# Recognizing a strand-rich surface of GspG with a nanobody

A surface built mostly of β-strands, with aromatic and aliphatic side chains exposed among charged ones, poses a double problem. A binder has to cover the nonpolar groups while compensating any polar group it deprives of water. Here that surface belongs to the type II secretion system protein GspG C-terminal domain-containing protein of *Pseudoalteromonas luteoviolacea*, and the binder is a 115-residue nanobody.

Target sequence: MITSLFGNQTDKDVSRVLKIAEALAIYHTKPSNNLADLNALKTLTELHPELLNTVPLDKWGSPFEYRYLTHSPLTFMIYSSGSIRQNNTFTFYLFREENNRFIMAKVES

Starting nanobody: QLQLVESGGGLVQAGGSMRLSCAASRNVLFYLLGWHRQAPGKQRELVAKIFVDVTHYADSVKGRFTISRDNTKNTVYLQMNSLKVEDTAVYYCAAQAENDGTDYWGQGTQVTVSS

Structure prediction before any mutation:
């Protein structure tokens, strides 16, 4: 369902981001669930703890953030709030639905 | 090929306000967009950046400057308030593509803050 372009699967931030993205992908499979209406990852943990029981923290100790972006193609991002606050860098994980799977791209400045 | 054109610069008194605009020649929704500035004799420095709607500011401009975008016009803005003489510089719009990291720069617009 989700394709990663990274070669290093031991990176804890990427592993945690992929866990979030898998939960979102499963949430998306139900007809009554709309990614655009999901305002925060905490809401997902409250409604569907079986998909995601806690919001993972980035390596700076801050919770990852979620943003719905577009419907066609379905696009959302997960980003490290700690990277911005603690390191003055953008670290965004952009997920775009393509051929019934999500493809991840990392955007880093 | 992406082209960026800045506008809105000029002369303003200290304490005043000015809004810069940067028009892109095509859709930049998933580009990392930003404003940089270069004062005479100094290195170019980041002023503000935005990806989608997430923003970051240099410490020297926090609370005074606001970066924003209008995706329907492919335009990014810099609202500059409480201007100081040290804000005098050439301001450049920049964009970085998500897929290949290619940097695009405008020609710059002069901002001069007089005391």
């Amino acid at each position: 369902m989700i394709t990663s372009l990274f070669g290093n699967q031991t990176d804890k931030d990427v592993s945690r981001v992929l866990k979030i993205a898998e939960a979102l992908a499963i949430y998306h499979t139900k007809p009554s669930n709309n990614l655009a209406d999901l305002n925060a990852l905490k809401t997902l943990t409250e409604l569907h703890p079986e998909l995601l029981n806690t919001v993972p923290l980035d390596k700076w100790g801050s919770p990852f953030e979620y943003r719905y972006l577009t419907h066609s193609p379905l696009t959302f991002m997960i980003y490290s709030s700690g990277s911005i606050r603690q390191n003055n860098t953008f670290t965004f994980y952009l997920f775009r639905e393509e051929n019934n799977r999500f493809i991840m791209a990392k955007v880093e400045s | 090929q992406l082209q960026l054109v800045e506008s809105g610069g000029g002369l303003v008194q200290a304490g005043g306000s000015m809004r810069l605009s940067c028009a892109a020649s095509r859709n930049v929704l998933f580009y990392l967009l930003g404003w940089h500035r270069q004062a005479p004799g100094k290195q170019r420095e980041l002023v503000a950046k935005i990806f989608v709607d997430v923003t970051h500011y240099a410490d020297s401009v926090k609370g005074r400057f606001t970066i924003s975008r209008d995706n329907t016009k492919n335009t990014v803005y810099l609202q500059m308030n409480s201007l100081k003489v040290e804000d005098t510089a050439v301001y450049y719009c920049a964009a970085q593509a998500e897929n290949d990291g290619t940097d695009y720069w405008g020609q710059g617009t002069q901002v001069t803050v007089s005391s």

All structures and outcomes are computed rather than measured, with each effect judged by comparing predicted interfaces. Numbering is sequential along each chain and follows no antibody scheme.

In the starting model, the nanobody's CDR1 and CDR2 loops cover the nonpolar surface, while its Asp53 and Glu98 pair with target Arg67 and Arg96. Each round makes its replacements in the best nanobody so far, the running best.

## The CDR2 face and its neighbors

In round 1, K49V is predicted to diminish binding. Binder Lys49 lies against target Phe90 and hydrogen-bonds to target Ser109, whereas the valine variant cannot be placed reliably. Valine probably lacks both the reach and the polar tip that this position uses.

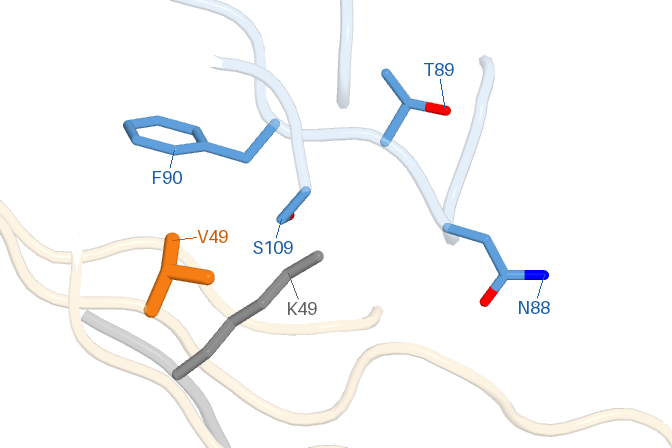
K49V near target Asn88, Phe90 and Ser109, with the old side chain in gray, the new one in orange and target residues in blue. Each close-up shows one of several predicted models, with close polar atoms joined by dashes; the text follows the consensus of the predictions, so the two can differ.

Round 2 tries F30E+I50F, which is computed to be strongly unfavorable. Phe30 in CDR1 covers target Leu69, Thr75 and Leu94, while binder Ile50 only grazes target Phe90. The variant has no dependable bound model. A carboxylate against leucines is a plausible cost, though the added bulk at position 50 may contribute.

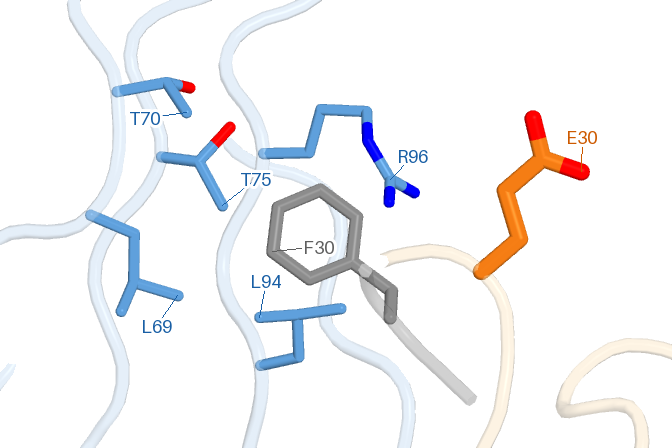
F30E, with the variant laid onto the earlier pose, near target Leu69, Thr75 and Leu94.

F51I+E98Y, in round 3, is expected to reduce affinity. Binder Phe51 sits among target Met77, Phe90, Phe92 and Val107, and Glu98 in CDR3 forms a salt bridge with target Arg96. The new contacts are uncertain, and losing either the ring or the charge could account for the result.

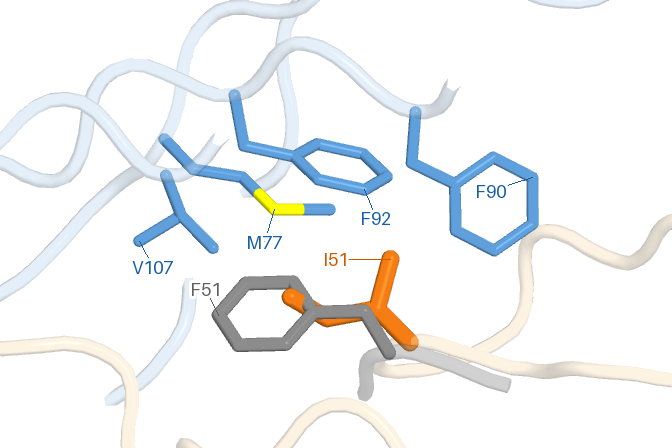
F51I among target Met77, Phe90, Phe92 and Val107.

The round 4 variant, F51L+V54F, is expected to be a weaker binder. It removes the same central ring and adds one where binder Val54 meets target Tyr79 and Phe92. No clear arrangement emerges, so leucine may cover too little, phenylalanine may crowd its site, or both.

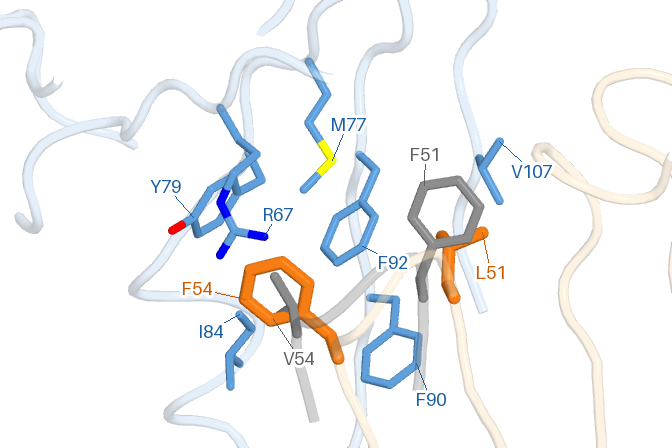
F51L+V54F with target Met77, Tyr79, Phe90 and Phe92.

In round 5, D53L is computed to be unfavorable, leaving the starting design as the running best. Leucine cannot reproduce the salt bridge from binder Asp53 to target Arg67. That loss is the likely cause, although the variant's placement is unresolved.

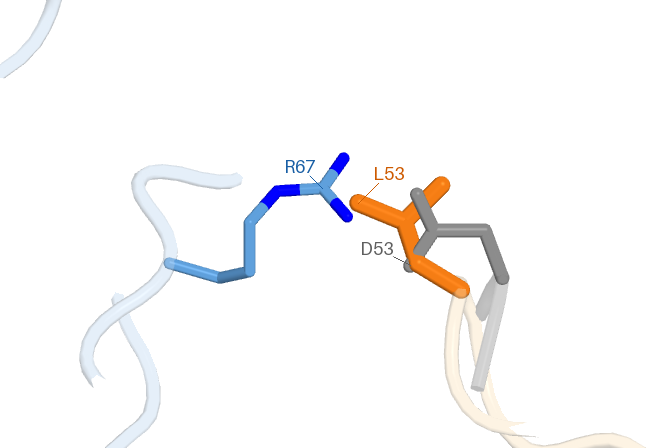
D53L, with the variant laid onto the earlier pose, beside target Arg67.

## CDR1, CDR2 and the nonpolar strands

Round 6 introduces F30Y+V54I, which is predicted to boost binding and becomes the running best. Binder Tyr30 keeps target Leu69 and Leu94 but leaves Thr75, and binder Ile54 touches target Phe90 and Phe92 instead of Tyr79 and Phe92. Elsewhere, binder Glu98 and Asn99 gain contact with target Ala105, while binder Leu32 and Phe51 lose target Phe90. These small enlargements appear to reseat the interface, and neither can be credited alone.

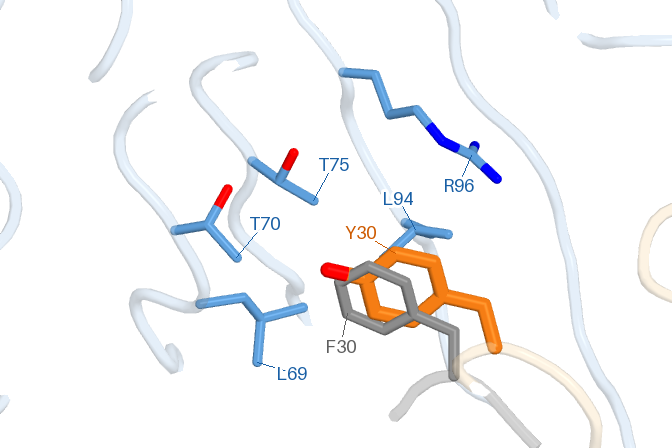
F30Y near target Leu69, Thr75 and Leu94.

In round 7, L32F+K49R is expected to reduce affinity sharply. Binder Leu32 and Lys49 both touch target Ser109, the last residue of the chain shown, and the lysine hydrogen-bonds to it. The variant yields no trustworthy complex, perhaps because two larger side chains compete for this space.

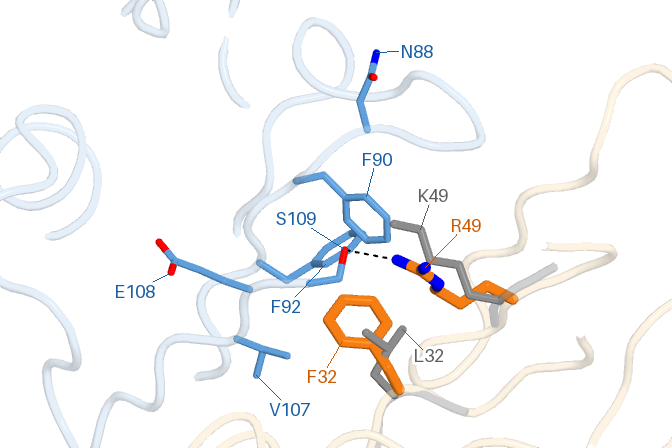
L32F+K49R around target Phe90, Val107 and Ser109.

L32N+D53W, in round 8, is computed to be highly unfavorable. Binder position 32 turns polar where leucine met target Ser109, and position 53 loses the charge that paired with target Arg67. With the new geometry undetermined, either replacement could be responsible.

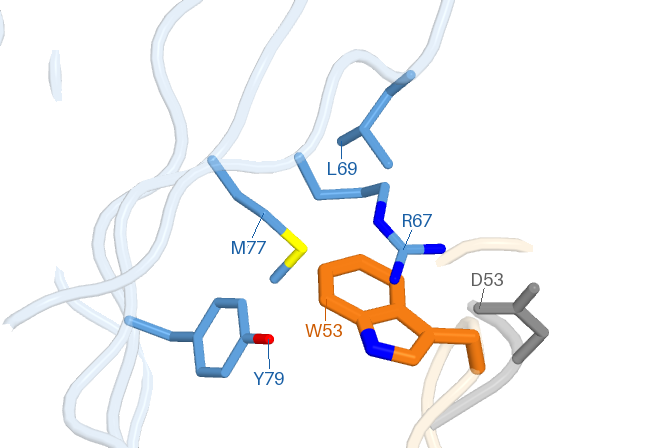
D53W near target Arg67, Leu69, Met77 and Tyr79.

Round 9 tests L32I, which is predicted to boost binding greatly and is carried forward. Where leucine touched only target Ser109, isoleucine also reaches Phe90, Val107 and Glu108. Binder Phe51 regains target Phe90, binder Ile54 picks up target Tyr79, and the hydrogen bond from binder Lys49 moves to the backbone of target Ser109. Because leucine and isoleucine are isomers, the gain probably comes from shape: a branch nearer the backbone seems to fit these strands better.

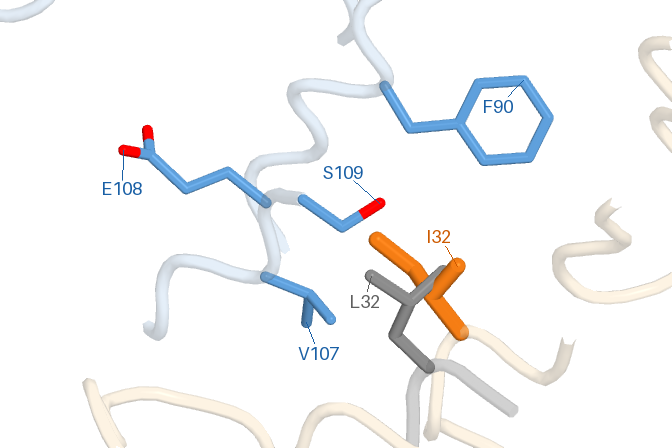
L32I against target Phe90, Val107, Glu108 and Ser109.

With I54W, the round 10 design is expected to be a much weaker binder. Tryptophan keeps isoleucine's contacts with target Tyr79 and Phe92 and adds Arg67 and Met77. However, binder Val52 loses target Leu69, and binder Gln96 loses target Ser109. The large indole may displace its neighbors, so touching more of the target need not mean fitting it better.

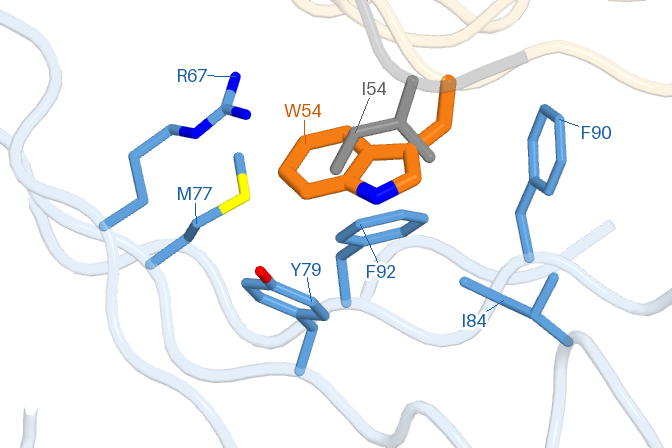
I54W among target Arg67, Met77, Tyr79 and Phe92.

In round 11, L29A+Y30F is predicted to diminish binding markedly. Binder position 29 has no persistent target contact before or after, and either ring at position 30 covers target Leu69 and Leu94. Binder Gln96 loses target Ser109, but the contacts hardly explain so large an effect. The leucine may support the shape of CDR1, or the tyrosine hydroxyl may matter.

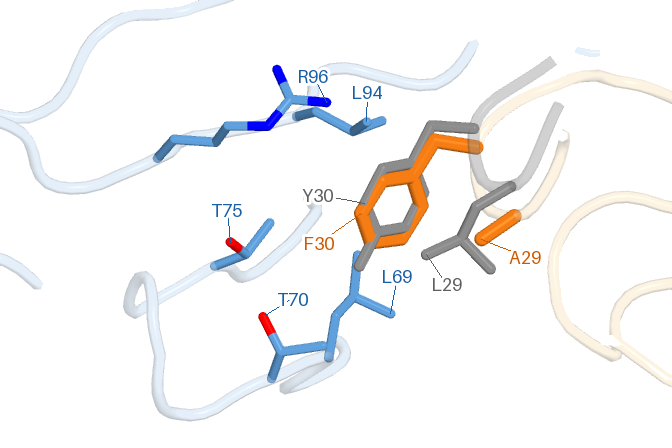
L29A+Y30F near target Leu69, Thr75 and Leu94.

K49N+H56Y, the pair in round 12, is computed to be very unfavorable. Tyr56 in CDR2 preserves histidine's contacts with target Asn88 and Phe90 and adds Ile84. Binder Asn49 still touches target Phe90 but lacks lysine's hydrogen bonds to the backbone of target Asn88 and Ser109. The shorter reach is a likely cost, though the tyrosine's share is not isolated.

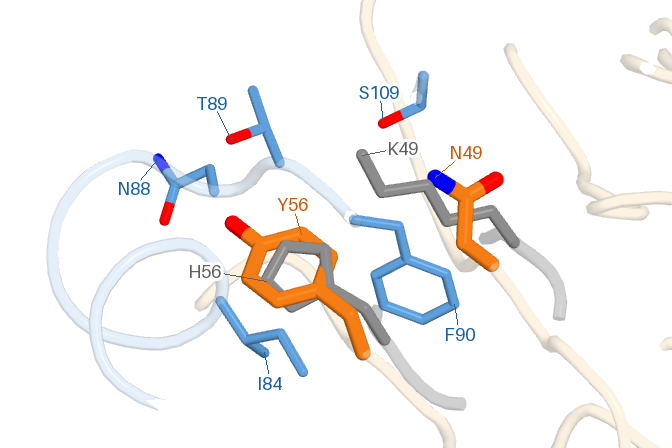
K49N+H56Y with target Ile84, Asn88, Phe90 and Ser109.

Round 13 brings Y30E+I32H, which is expected to reduce affinity substantially. Both CDR1 positions had covered largely nonpolar surface, Tyr30 at target Leu69 and Leu94, and Ile32 around target Phe90 and Val107. The model cannot settle on a complex, consistent with the cost of burying polar groups there.

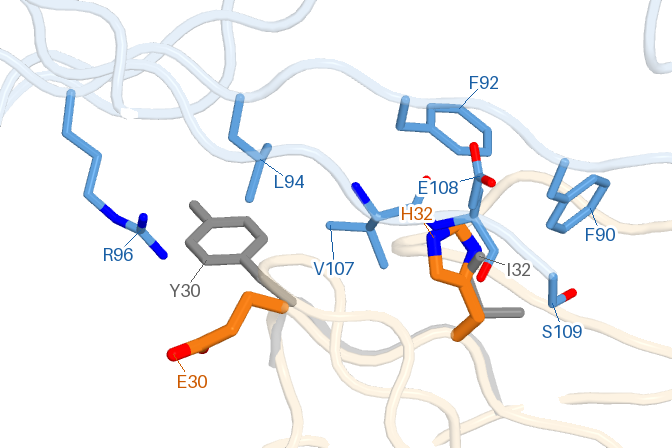
Y30E+I32H, with the variant laid onto the earlier pose, near target Phe90, Leu94 and Val107.

## CDR3 and the target's arginines

In round 14, N99F is predicted to diminish binding severely. Binder Asn99 touches target Phe6 and Ala105, and it hydrogen-bonds to the backbone of target Lys106 through both its main chain and its side chain. Phenylalanine cannot make the side-chain bond and may also disturb the backbone pairing, although its placement is uncertain.

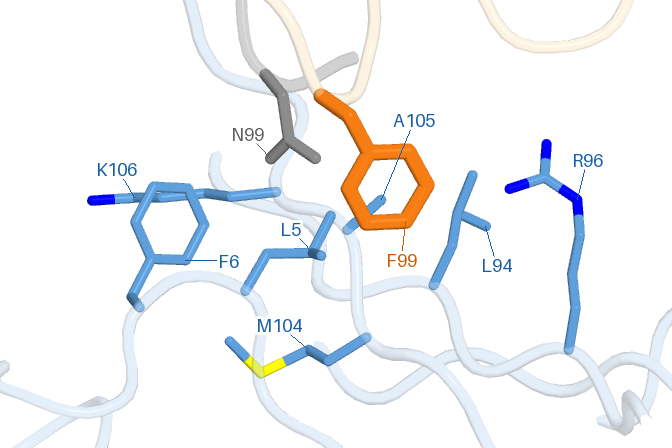
N99F, with the variant laid onto the earlier pose, near target Phe6, Ala105 and Lys106.

D53N+E98R, in round 15, is computed to be strongly unfavorable. The partner of target Arg67 becomes neutral, and the partner of target Arg96 becomes positive. No reliable structure results, but lost salt bridges and possible repulsion between arginines offer a reasonable explanation.

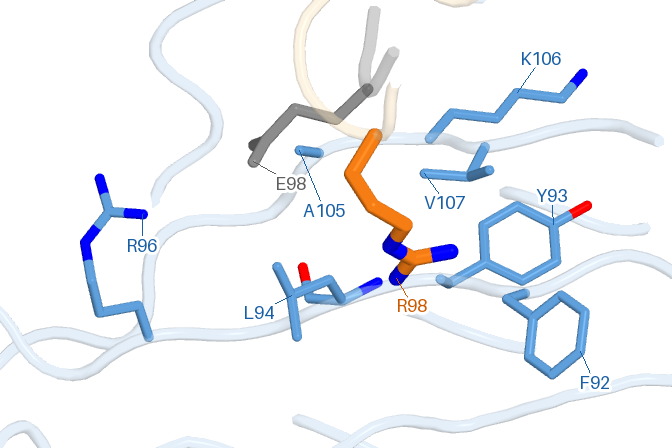
E98R near target Arg96, Ala105 and Lys106.

The round 16 variant, Y30W+E98G, is expected to be a far weaker binder. Glycine removes the side chain that met target Arg96 and Ala105 and may loosen CDR3, while tryptophan adds bulk where tyrosine met target Leu69 and Leu94. The bound arrangement is unclear, and the two effects cannot be separated.

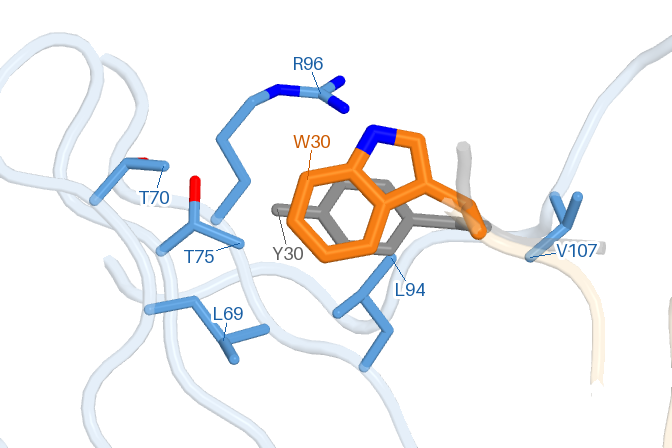
Y30W near target Leu69, Thr75, Leu94 and Arg96.

## Around the target's terminal strand and Asn88

In round 17, I32Q+V52I is predicted to diminish binding. Binder Ile52 touches target Leu69 just as valine did. Binder Gln32 keeps target Ser109 and reaches Phe92, but gives up Phe90, Val107 and Glu108. Binder Tyr30, Lys49 and Phe51 also lose contacts. The pattern suggests that a flexible amide substitutes poorly for isoleucine, without excluding a cost at position 52.

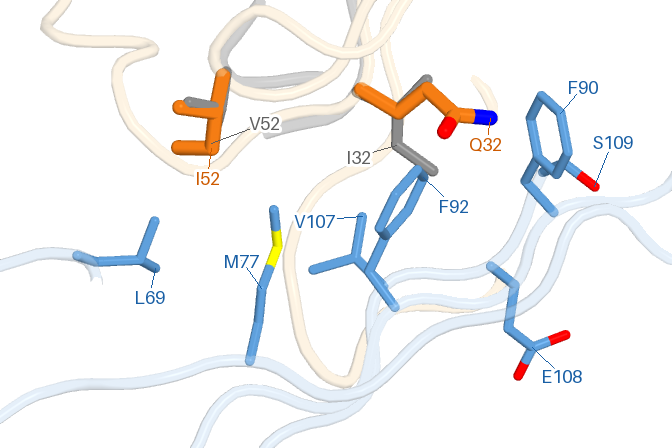
I32Q+V52I with target Leu69, Phe90, Phe92, Val107 and Ser109.

Round 18 combines H56T+Q96Y, which is expected to enhance affinity and becomes the running best. Binder Thr56 retains histidine's hydrogen bond to target Asn88 and its contacts with Asn88 and Phe90. Tyr96 in CDR3 rests against target Ser109, as glutamine did, and binder Lys49 gains a hydrogen bond to that serine. Such similar contacts leave the source of the gain unclear.

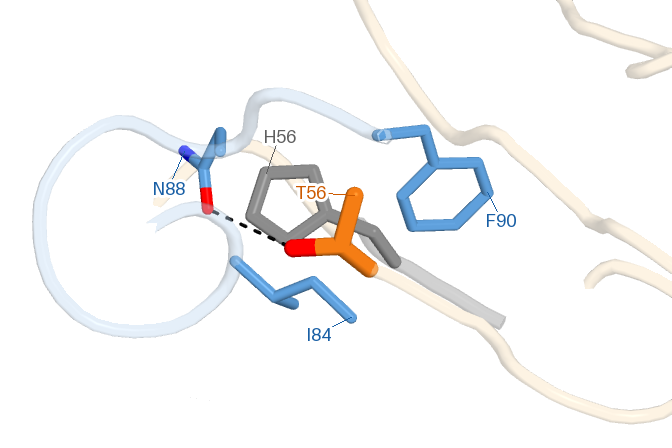
H56T beside target Ile84, Asn88 and Phe90.

In round 19, N99T is computed to be highly unfavorable. Binder Thr99 makes no lasting contact, giving up asparagine's hold on target Ala105 and the Lys106 backbone. Neighboring binder Glu98 loses target Arg96 and Ala105, and binder Lys49 loses a hydrogen bond to target Ser109. As with phenylalanine here, the result suggests that the length and geometry of asparagine's amide help anchor CDR3.

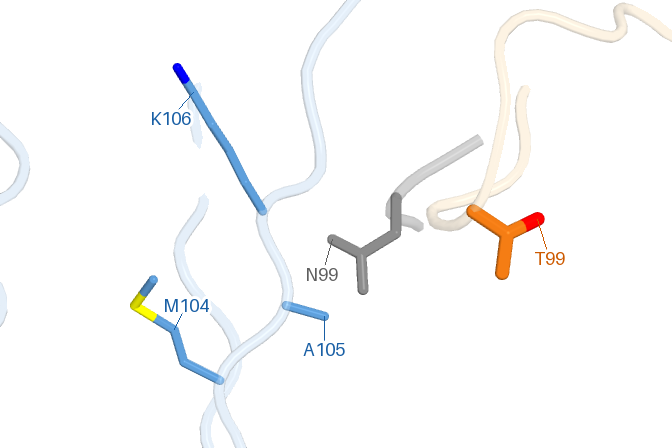
N99T beside target Met104, Ala105 and Lys106.

## What the surface asks of a binder

The best design overall comes from round 18. It carries F30Y+L32I+V54I+H56T+Q96Y and is expected to be a much stronger binder than the start.

Final nanobody: QLQLVESGGGLVQAGGSMRLSCAASRNVLYYILGWHRQAPGKQRELVAKIFVDITTYADSVKGRFTISRDNTKNTVYLQMNSLKVEDTAVYYCAAYAENDGTDYWGQGTQVTVSS

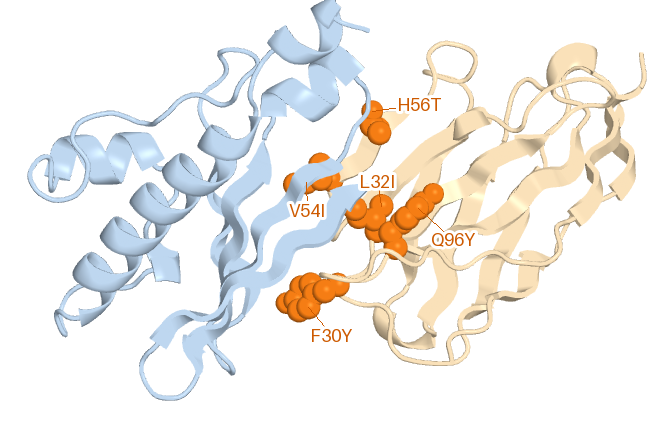
The final complex, with the target in pale blue, the binder in pale orange and side chains that differ from the start as orange spheres.

The predictions favor a closely fitted nonpolar center. Binder Phe51 lies over target Met77, Phe90, Phe92, Leu94 and Val107, supported by β-branched isoleucines at binder positions 32 and 54, while binder Tyr30 covers target Leu69 and Leu94. Of these, Ile32 has the clearest individual support.

Around that center, they favor specific polar partners: acidic side chains at binder positions 53 and 98 for target Arg67 and Arg96, the long donor Lys49 for target Asn88 and Ser109, and the amide of binder Asn99 for the target Lys106 backbone. Binder Thr56 and Tyr96 are favored as a pair.

Single replacements argue against tryptophan at binder position 54, valine at 49, leucine at 53, and phenylalanine or threonine at 99. Paired replacements add less certain warnings against a charge at 30, polar or aromatic groups at 32, and removing the ring at 51 or the acid at 98.